The target is DNA ligase (ATP) from Mycolicibacterium.

Target sequence: MRATTEAVIVGAFAGHRGEVGTLVLAAHDEAGQLVLLGQVGTGFSGAERRRLATLLAGTEVSAPPVAVGASMSGVQWFKPRYVGEVAYREYHAGKGLRHASWKGLRSEPASGVCLPRDAGAAPG

Starting nanobody, numbered sequentially along its chain: QVQLQESGGGLVQPGGSLRLSCAASGSISGFRSVGWYRQDPGKGRELVALIKMFGTTEYAGSVKGRFTISRDNAKNTVYLEMSSLKPEDTAVYYCNANLNRGGGGTEDFWGQGTQVTVSS

This is the structural model for those sequences.
């Protein structure tokens, strides 16, 4: 059994054919700020990728809604509106989700989506 | 680095049609937007039409309903179908591709331009 978390869709990379490829995900930290959670590139059917393209169309923004590093070239950013669920092995602050797999869209409001437990945090 | 090469410009009578093409030297599927700008002598470049990474289009008000932008990602080519051309559409048309950079900035790539002249 792998852990799951809700995540806000904030961006996407295109695949080689121009389809929705890897999603960029965010969640709120303890201060209530939307921060980068990770990326997910697997677990999508072709139909889900088409649905995501339709859903995200019209929500494009030019500035990232979260702080990002230089390695995010080539991403299209979106308003932080839509929520999905991902399975993952671990979350590490500053590195993101490990082994993430998409589980589908969810109806939860984006404002209630919070970071999962940081696997690198010291006990206690 | 992508290089852009426009073609299809020329002289046309009012009411006529042209199709502009922009061939890219590499993949355009990962760009934030690709599209067309135009420039009259003595003026700055103005947006004509663009298409965003996942298909949303924008048009200048002056061309809406007369121009149609499209792209073929397999051929790395962007098209502008122009119909009902008017003398005020006379300009140099430039292909543009815009890339989101990591850290929030953007980078523009421009073609050399192709002249469209609509004779009155």
């Amino acid at each position: 059994m792998r852990a799951t978390t809700e995540a806000v869709i904030v961006g996407a990379f295109a695949g080689h054919r121009g389809e929705v490829g890897t999603l960029v995900l965010a969640a709120h930290d303890e201060a209530g700020q939307l921060v980068l959670l990770g990326q997910v590139g697997t677990g999508f059917s072709g139909a889900e990728r088409r649905r995501l393209a339709t859903l995200l169309a019209g929500t494009e923004v030019s500035a990232p809604p979260v702080a990002v590093g230089a390695s995010m070239s080539g991403v299209q950013w979106f308003k932080p509106r839509y929520v999905g669920e991902v399975a993952y092995r671990e979350y590490h602050a500053g590195k993101g989700l490990r082994h993430a797999s998409w589980k589908g869209l969810r109806s939860e409001p984006a404002s209630g989506v919070c970071l999962p437990r940081d696997a690198g945090a010291a006990p206690g | 680095q992508v290089q852009l090469q426009e073609s299809g410009g020329g002289l046309v009578q009012p009411g006529g049609s042209l199709r502009l093409s922009c061939a890219a030297s590499g993949s355009i599927s990962g760009f934030r937007s690709v599209g067309w700008y135009r420039q009259d002598p003595g003026k700055g470049r103005e947006l004509v039409a663009l298409i965003k990474m996942f298909g949303t289009t924008e048009y200048a008000g002056s061309v809406k309903g007369r121009f149609t932008i499209s792209r073929d990602n397999a051929k790395n080519t962007v098209y502008l179908e122009m119909s009902s051309l008017k003398p005020e559409d006379t300009a140099v048309y430039y292909c543009n591709a815009n890339l989101n950079r990591g850290g929030g900035g953007t980078e523009d790539f421009w073609g050399q331009g192709t002249q469209v002249t609509v004779s009155s």

All structures and binding effects described here are computed predictions, and none has been measured.

What happens when the nanobody takes L99R/R101I in CDR3?

The pair is predicted to be neutral, so the starting design remains the parent. L99 only grazes target G74, and arginine there finds no lasting partner. Position 101 brushes target S73 whether it is arginine or isoleucine, which suggests that neither side chain contributes much.

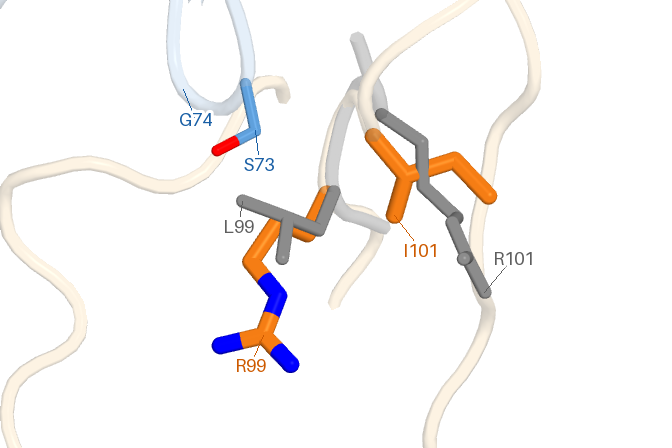
L99R/R101I is shown with target S73 and G74, with old side chains in gray, new ones in orange and target residues in blue. Each close-up shows one of several predicted models, with close polar atoms joined by dashes; the text counts only contacts that most of the models share.

How does S29L in CDR1 fare?

Predicted affinity rises, and this candidate becomes the parent. Serine hydrogen-bonds to the backbone of target G15, whereas leucine rests against target H16. Binder F54 also gains contact with target F13. The added packing appears to outweigh the lost hydrogen bond.

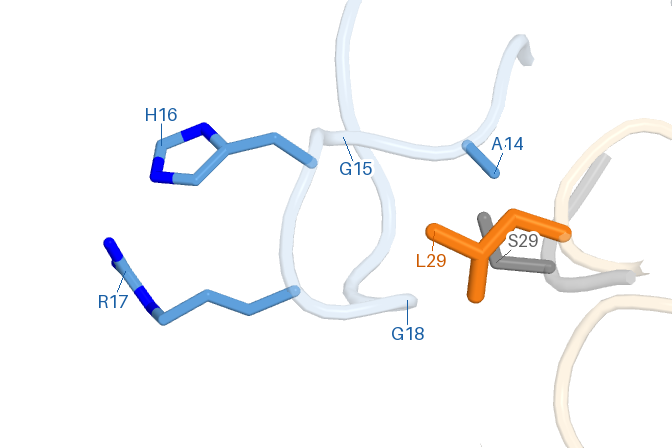
S29L is shown beside target A14 through G18.

What does R32K/N100R do across CDR1 and CDR3?

It ranks far worse and is dropped. In the parent, R32 lies against target S62, while N100 hydrogen-bonds with target S73, G74 and V75. The candidate cannot be placed reliably on the target. Arginine may be too long to preserve asparagine's bond to the V75 backbone, but the two mutations are not tested apart.

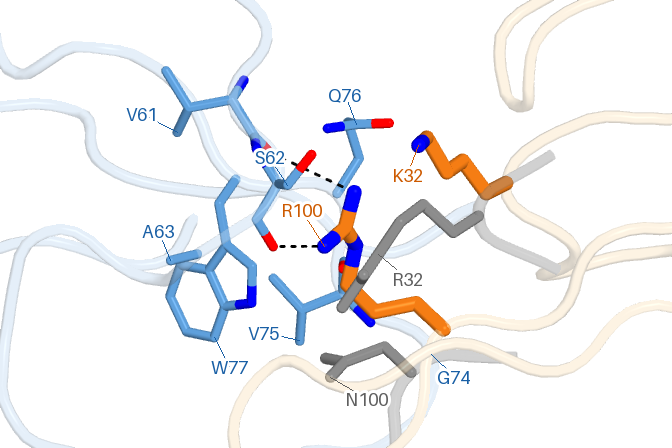
R32K/N100R is shown with target V61 through A63 and G74 through W77.

What is the effect of M53L in CDR2?

The calculation strongly disfavors it, and methionine stays. M53 nestles against target A14 and Q76, but with leucine no dependable complex emerges. Both residues are hydrophobic and similar in size, so the site may need methionine's flexible, unbranched shape.

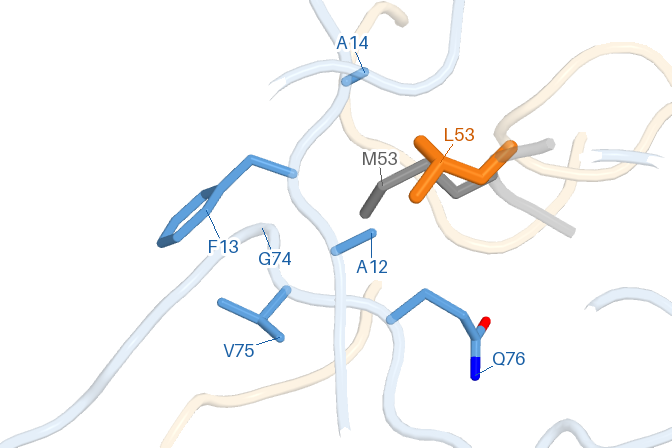
M53L appears with target A12 through A14 and G74 through Q76.

How does L99Y in CDR3 compare with the parent?

It ranks better and is carried forward. Leucine has no persistent contact in this parent, while tyrosine lies against target S73 and G74. A flat ring plausibly suits the backbone these small residues leave exposed. The gain comes even though binder L29 loses its packing against target H16, and binder N100 its backbone hydrogen bond to target S73.

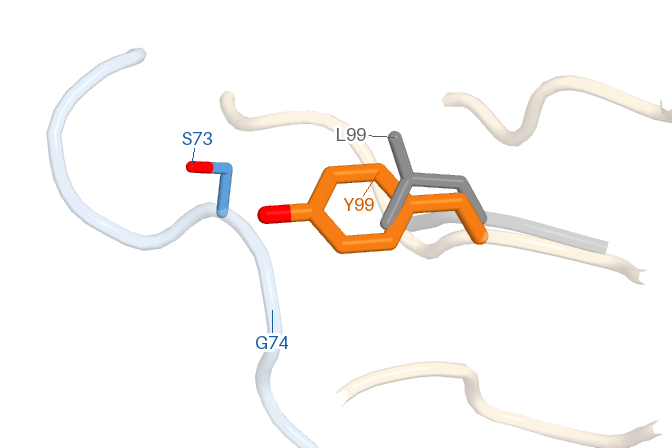
L99Y is drawn beside target S73 and G74.

What follows from K52G/M53F in CDR2?

Predicted affinity falls sharply, and neither mutation is kept. The parent's K52 lies along target E60 and forms a salt bridge with it, while M53 meets target A14 and Q76. The candidate has no trustworthy binding position. Glycine removes the charge pairing and phenylalanine may crowd the methionine site, so either could be responsible.

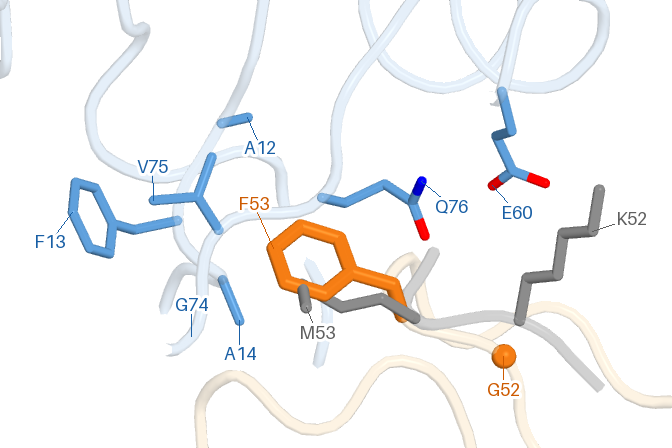
K52G/M53F is shown with target residues including A14, E60 and Q76.

What about F54Y/G103T, in CDR2 and CDR3?

This pair is predicted to be strongly deleterious, so the parent stands. Binder F54 sits among target A12, F13, A14, E19, V20, Q76 and F78, and binder G103 shares a backbone hydrogen bond with target G69. The candidate's placement is uncertain. A hydroxyl may be unwelcome in that largely nonpolar pocket, and threonine may restrict the loop.

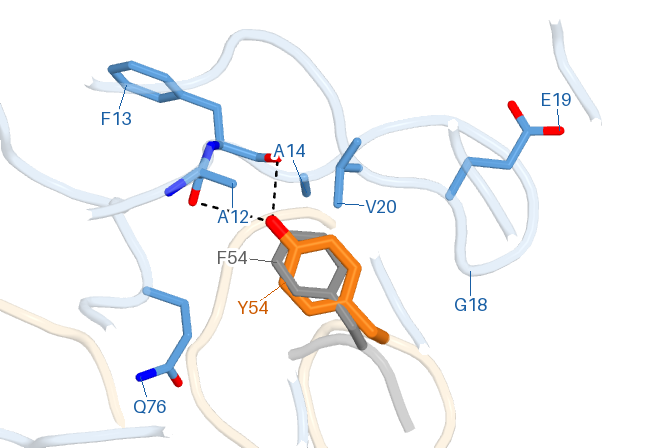
F54Y is shown with target A12 through A14, G18 through V20, and Q76.

What does T56G change in CDR2?

Predicted affinity is about level, and the mutation is not adopted here. Threonine touches and hydrogen-bonds to target E60, whereas glycine makes no stable contact. That bond seems dispensable, perhaps because binder K52 already pairs with the same glutamate.

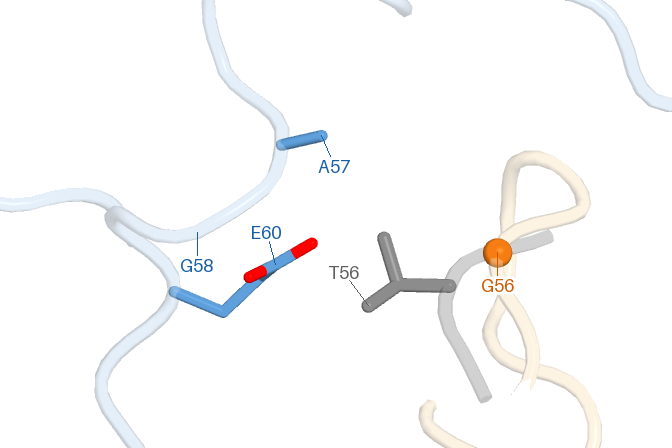
T56G appears beside target A57, G58 and E60.

How does F54Y fare by itself?

It ranks far worse, and phenylalanine is retained. The parent's ring is surrounded by target residues such as F13, V20 and F78, but the tyrosine version yields no convincing complex. The added hydroxyl alone is enough for a large predicted loss, probably because the pocket lacks room or a hydrogen-bond partner for it.

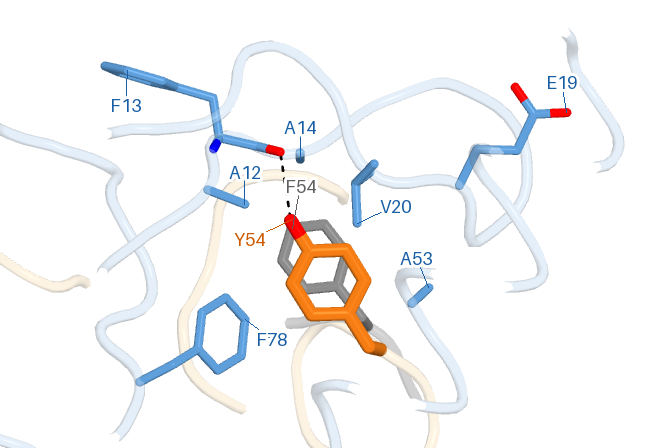
F54Y is drawn with target A12 through A14, E19, V20, A53 and F78.

What comes of L29W/G103L, in CDR1 and CDR3?

The pair is heavily disfavored by the calculation and is discarded. L29 only skims target A14 through G18, while tryptophan presses against H16, R17 and G18. Leucine at 103 trades glycine's backbone hydrogen bond with target G69 for packing against target A70 and S71. These contacts do not readily explain so large a loss, though either bulky residue could strain its loop.

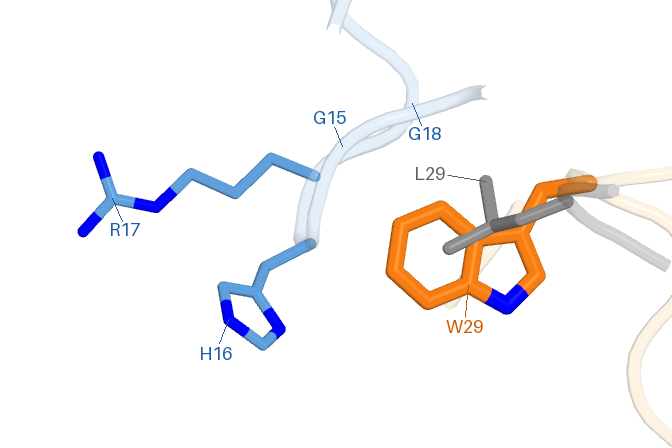
L29W is shown beside target G15 through G18.

How does the calculation treat F54A/T56I in CDR2?

It predicts a steep drop in affinity, leaving the parent unchanged. Alanine removes the ring that fills the pocket around target V20 and F78, and isoleucine removes the hydroxyl available to target E60. No reliable bound arrangement is found. Since T56G is tolerated, the missing ring is the likelier cause.

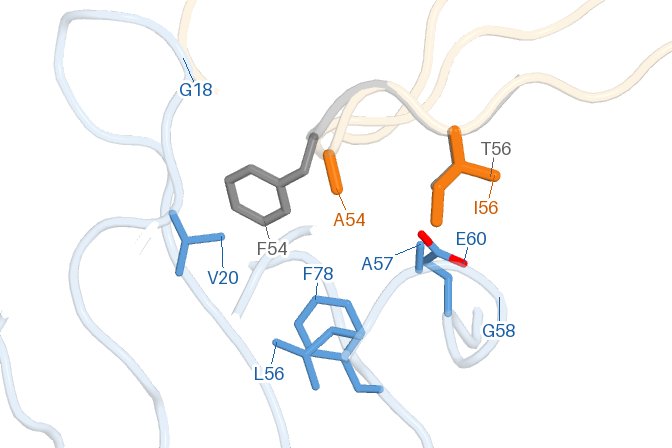
F54A/T56I is laid onto the parent's pose, with target residues including V20, E60 and F78.

What does R101Y/G102H do in CDR3?

This candidate ranks far below the parent and is set aside. Tyrosine at 101 grazes target S73, much as arginine does. Histidine at 102 replaces glycine's glancing contacts with packing against target A70 and a backbone hydrogen bond to S73, while binder G103 loses its bond to target G69. The loop may be distorted, but the contacts leave the cause unclear.

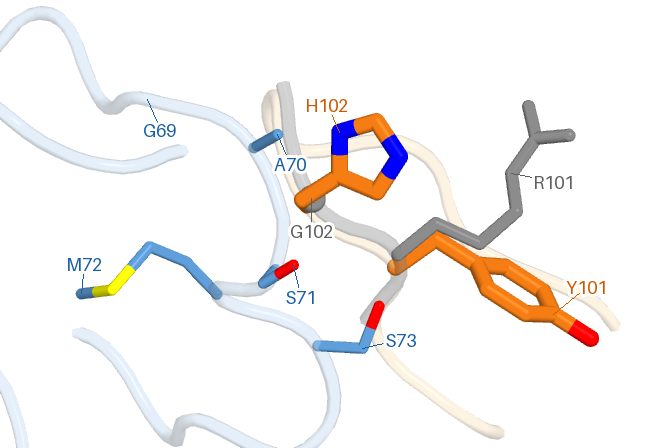
R101Y/G102H appears with target G69 through S73.

Where does T56N/G103H, in CDR2 and CDR3, rank?

It comes out about even with the parent, which stays in place. Asparagine at 56 leans on target A57 in place of threonine's contact with E60. Histidine at 103 gives up the backbone bond to target G69 and merely brushes S71. Neither original hydrogen bond looks essential, although the mutations could offset each other.

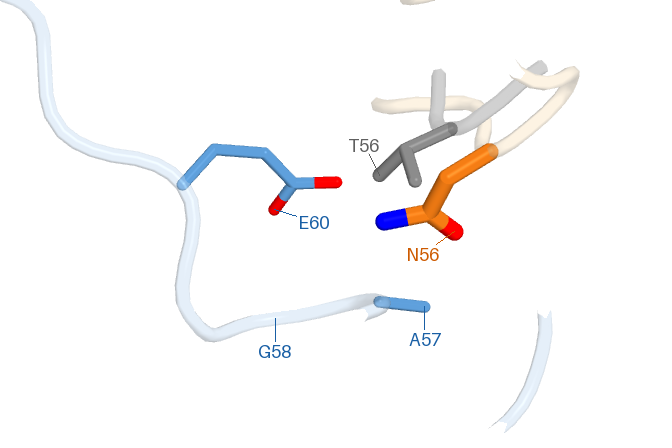
T56N is drawn with target A57, G58 and E60.

What happens with M53S in CDR2?

The mutation is predicted to be highly deleterious and is not kept. The complex becomes uncertain, and short, polar serine probably cannot replace methionine's packing against target A14 and Q76. Taken with M53L, this suggests that both reach and shape matter here.

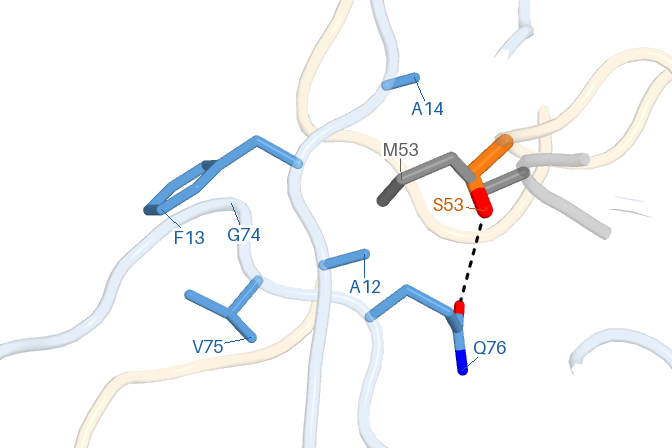
M53S is shown with target A12 through A14 and G74 through Q76.

What is the result of Y99Q in CDR3?

Predicted affinity falls, so tyrosine stays. Glutamine does not maintain the ring's contact with target S73 and G74. Hydrogen bonds from binder T56, N100 and G103 to target E60, G74 and G69, respectively, also disappear, although binder L29 gains packing with target H16 and binder T56 with target A57. The ring may help seat the surrounding loop.

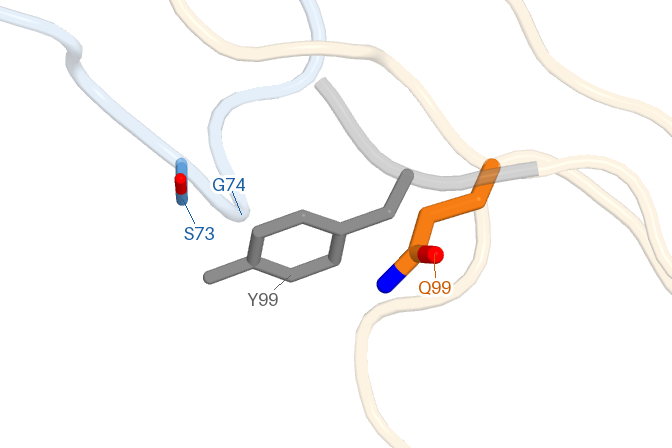
Y99Q appears beside target S73 and G74.

How does T56G/N100S, in CDR2 and CDR3, perform?

It is favored by the calculation and becomes the parent. Glycine at 56 again lets go of target E60. Serine at 100 preserves asparagine's hydrogen bonds to the backbone of target G74 and V75 and its packing against V75, while adding packing against G74 and a hydrogen bond to target W77. Because T56G alone is neutral in the same parent, the gain probably comes from N100S, whose compact hydroxyl side chain seems to fit this site.

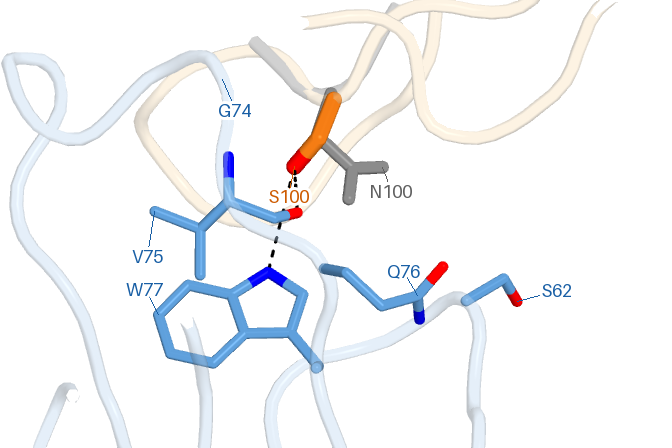
N100S is shown with target S62 and G74 through W77.

What does E58K/G104R do in CDR2 and CDR3?

The pair is predicted to be beneficial, and both mutations are kept. Position 58 has no sustained target contact before or after. Arginine at 104 loses glycine's light touches on target S62, A63, P64 and V68, and the backbone bonds from binder G102 to target S73 and binder G103 to target G69 vanish. The contacts do not explain the gain. Added positive charge might complement acidic target residues such as E19 and E60 at a distance.

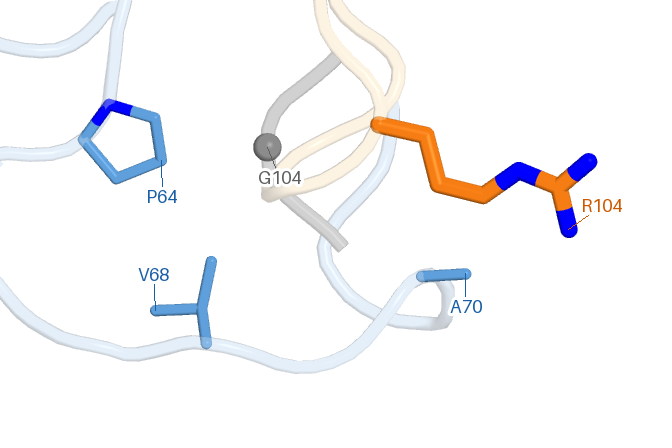
G104R is drawn with target P64, V68 and A70.

Which design ranks best overall?

The nanobody carrying S29L/T56G/E58K/L99Y/N100S/G104R ranks far better than the start, and its interface is predicted with confidence.

Its sequence is: QVQLQESGGGLVQPGGSLRLSCAASGSILGFRSVGWYRQDPGKGRELVALIKMFGGTKYAGSVKGRFTISRDNAKNTVYLEMSSLKPEDTAVYYCNANYSRGGRGTEDFWGQGTQVTVSS

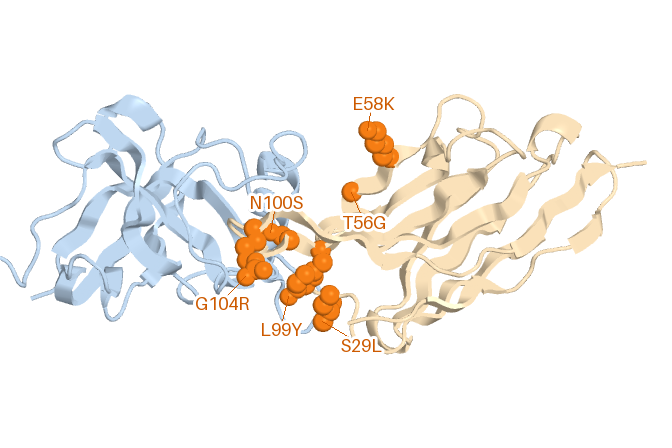
The whole final complex is shown with the target in pale blue, the binder in pale orange and the side chains that differ from the start as orange spheres.

What does this target want from a binder?

The predictions favor a closely fitted hydrophobic anchor in CDR2, with F54 in the pocket around target F13, V20 and F78, and flexible M53 against target A14 and Q76. Binder K52 pairs with target E60 and binder R32 rests on target S62, though neither is tested alone. In CDR3, the calculation prefers aromatic tyrosine at 99 over target S73 and G74, and small, polar serine at 100 bonding to target G74, V75 and W77. It also favors leucine at binder position 29 near target H16, and K58 with R104 as a positively charged pair.

The changes to avoid, on these predictions, are replacements of binder M53 or F54, even conservative ones. Binder position 56 is more forgiving. Added bulk at binder positions 29 and 100 through 103 calls for caution: most paired mutations that introduce it rank far worse, even when they create new contacts.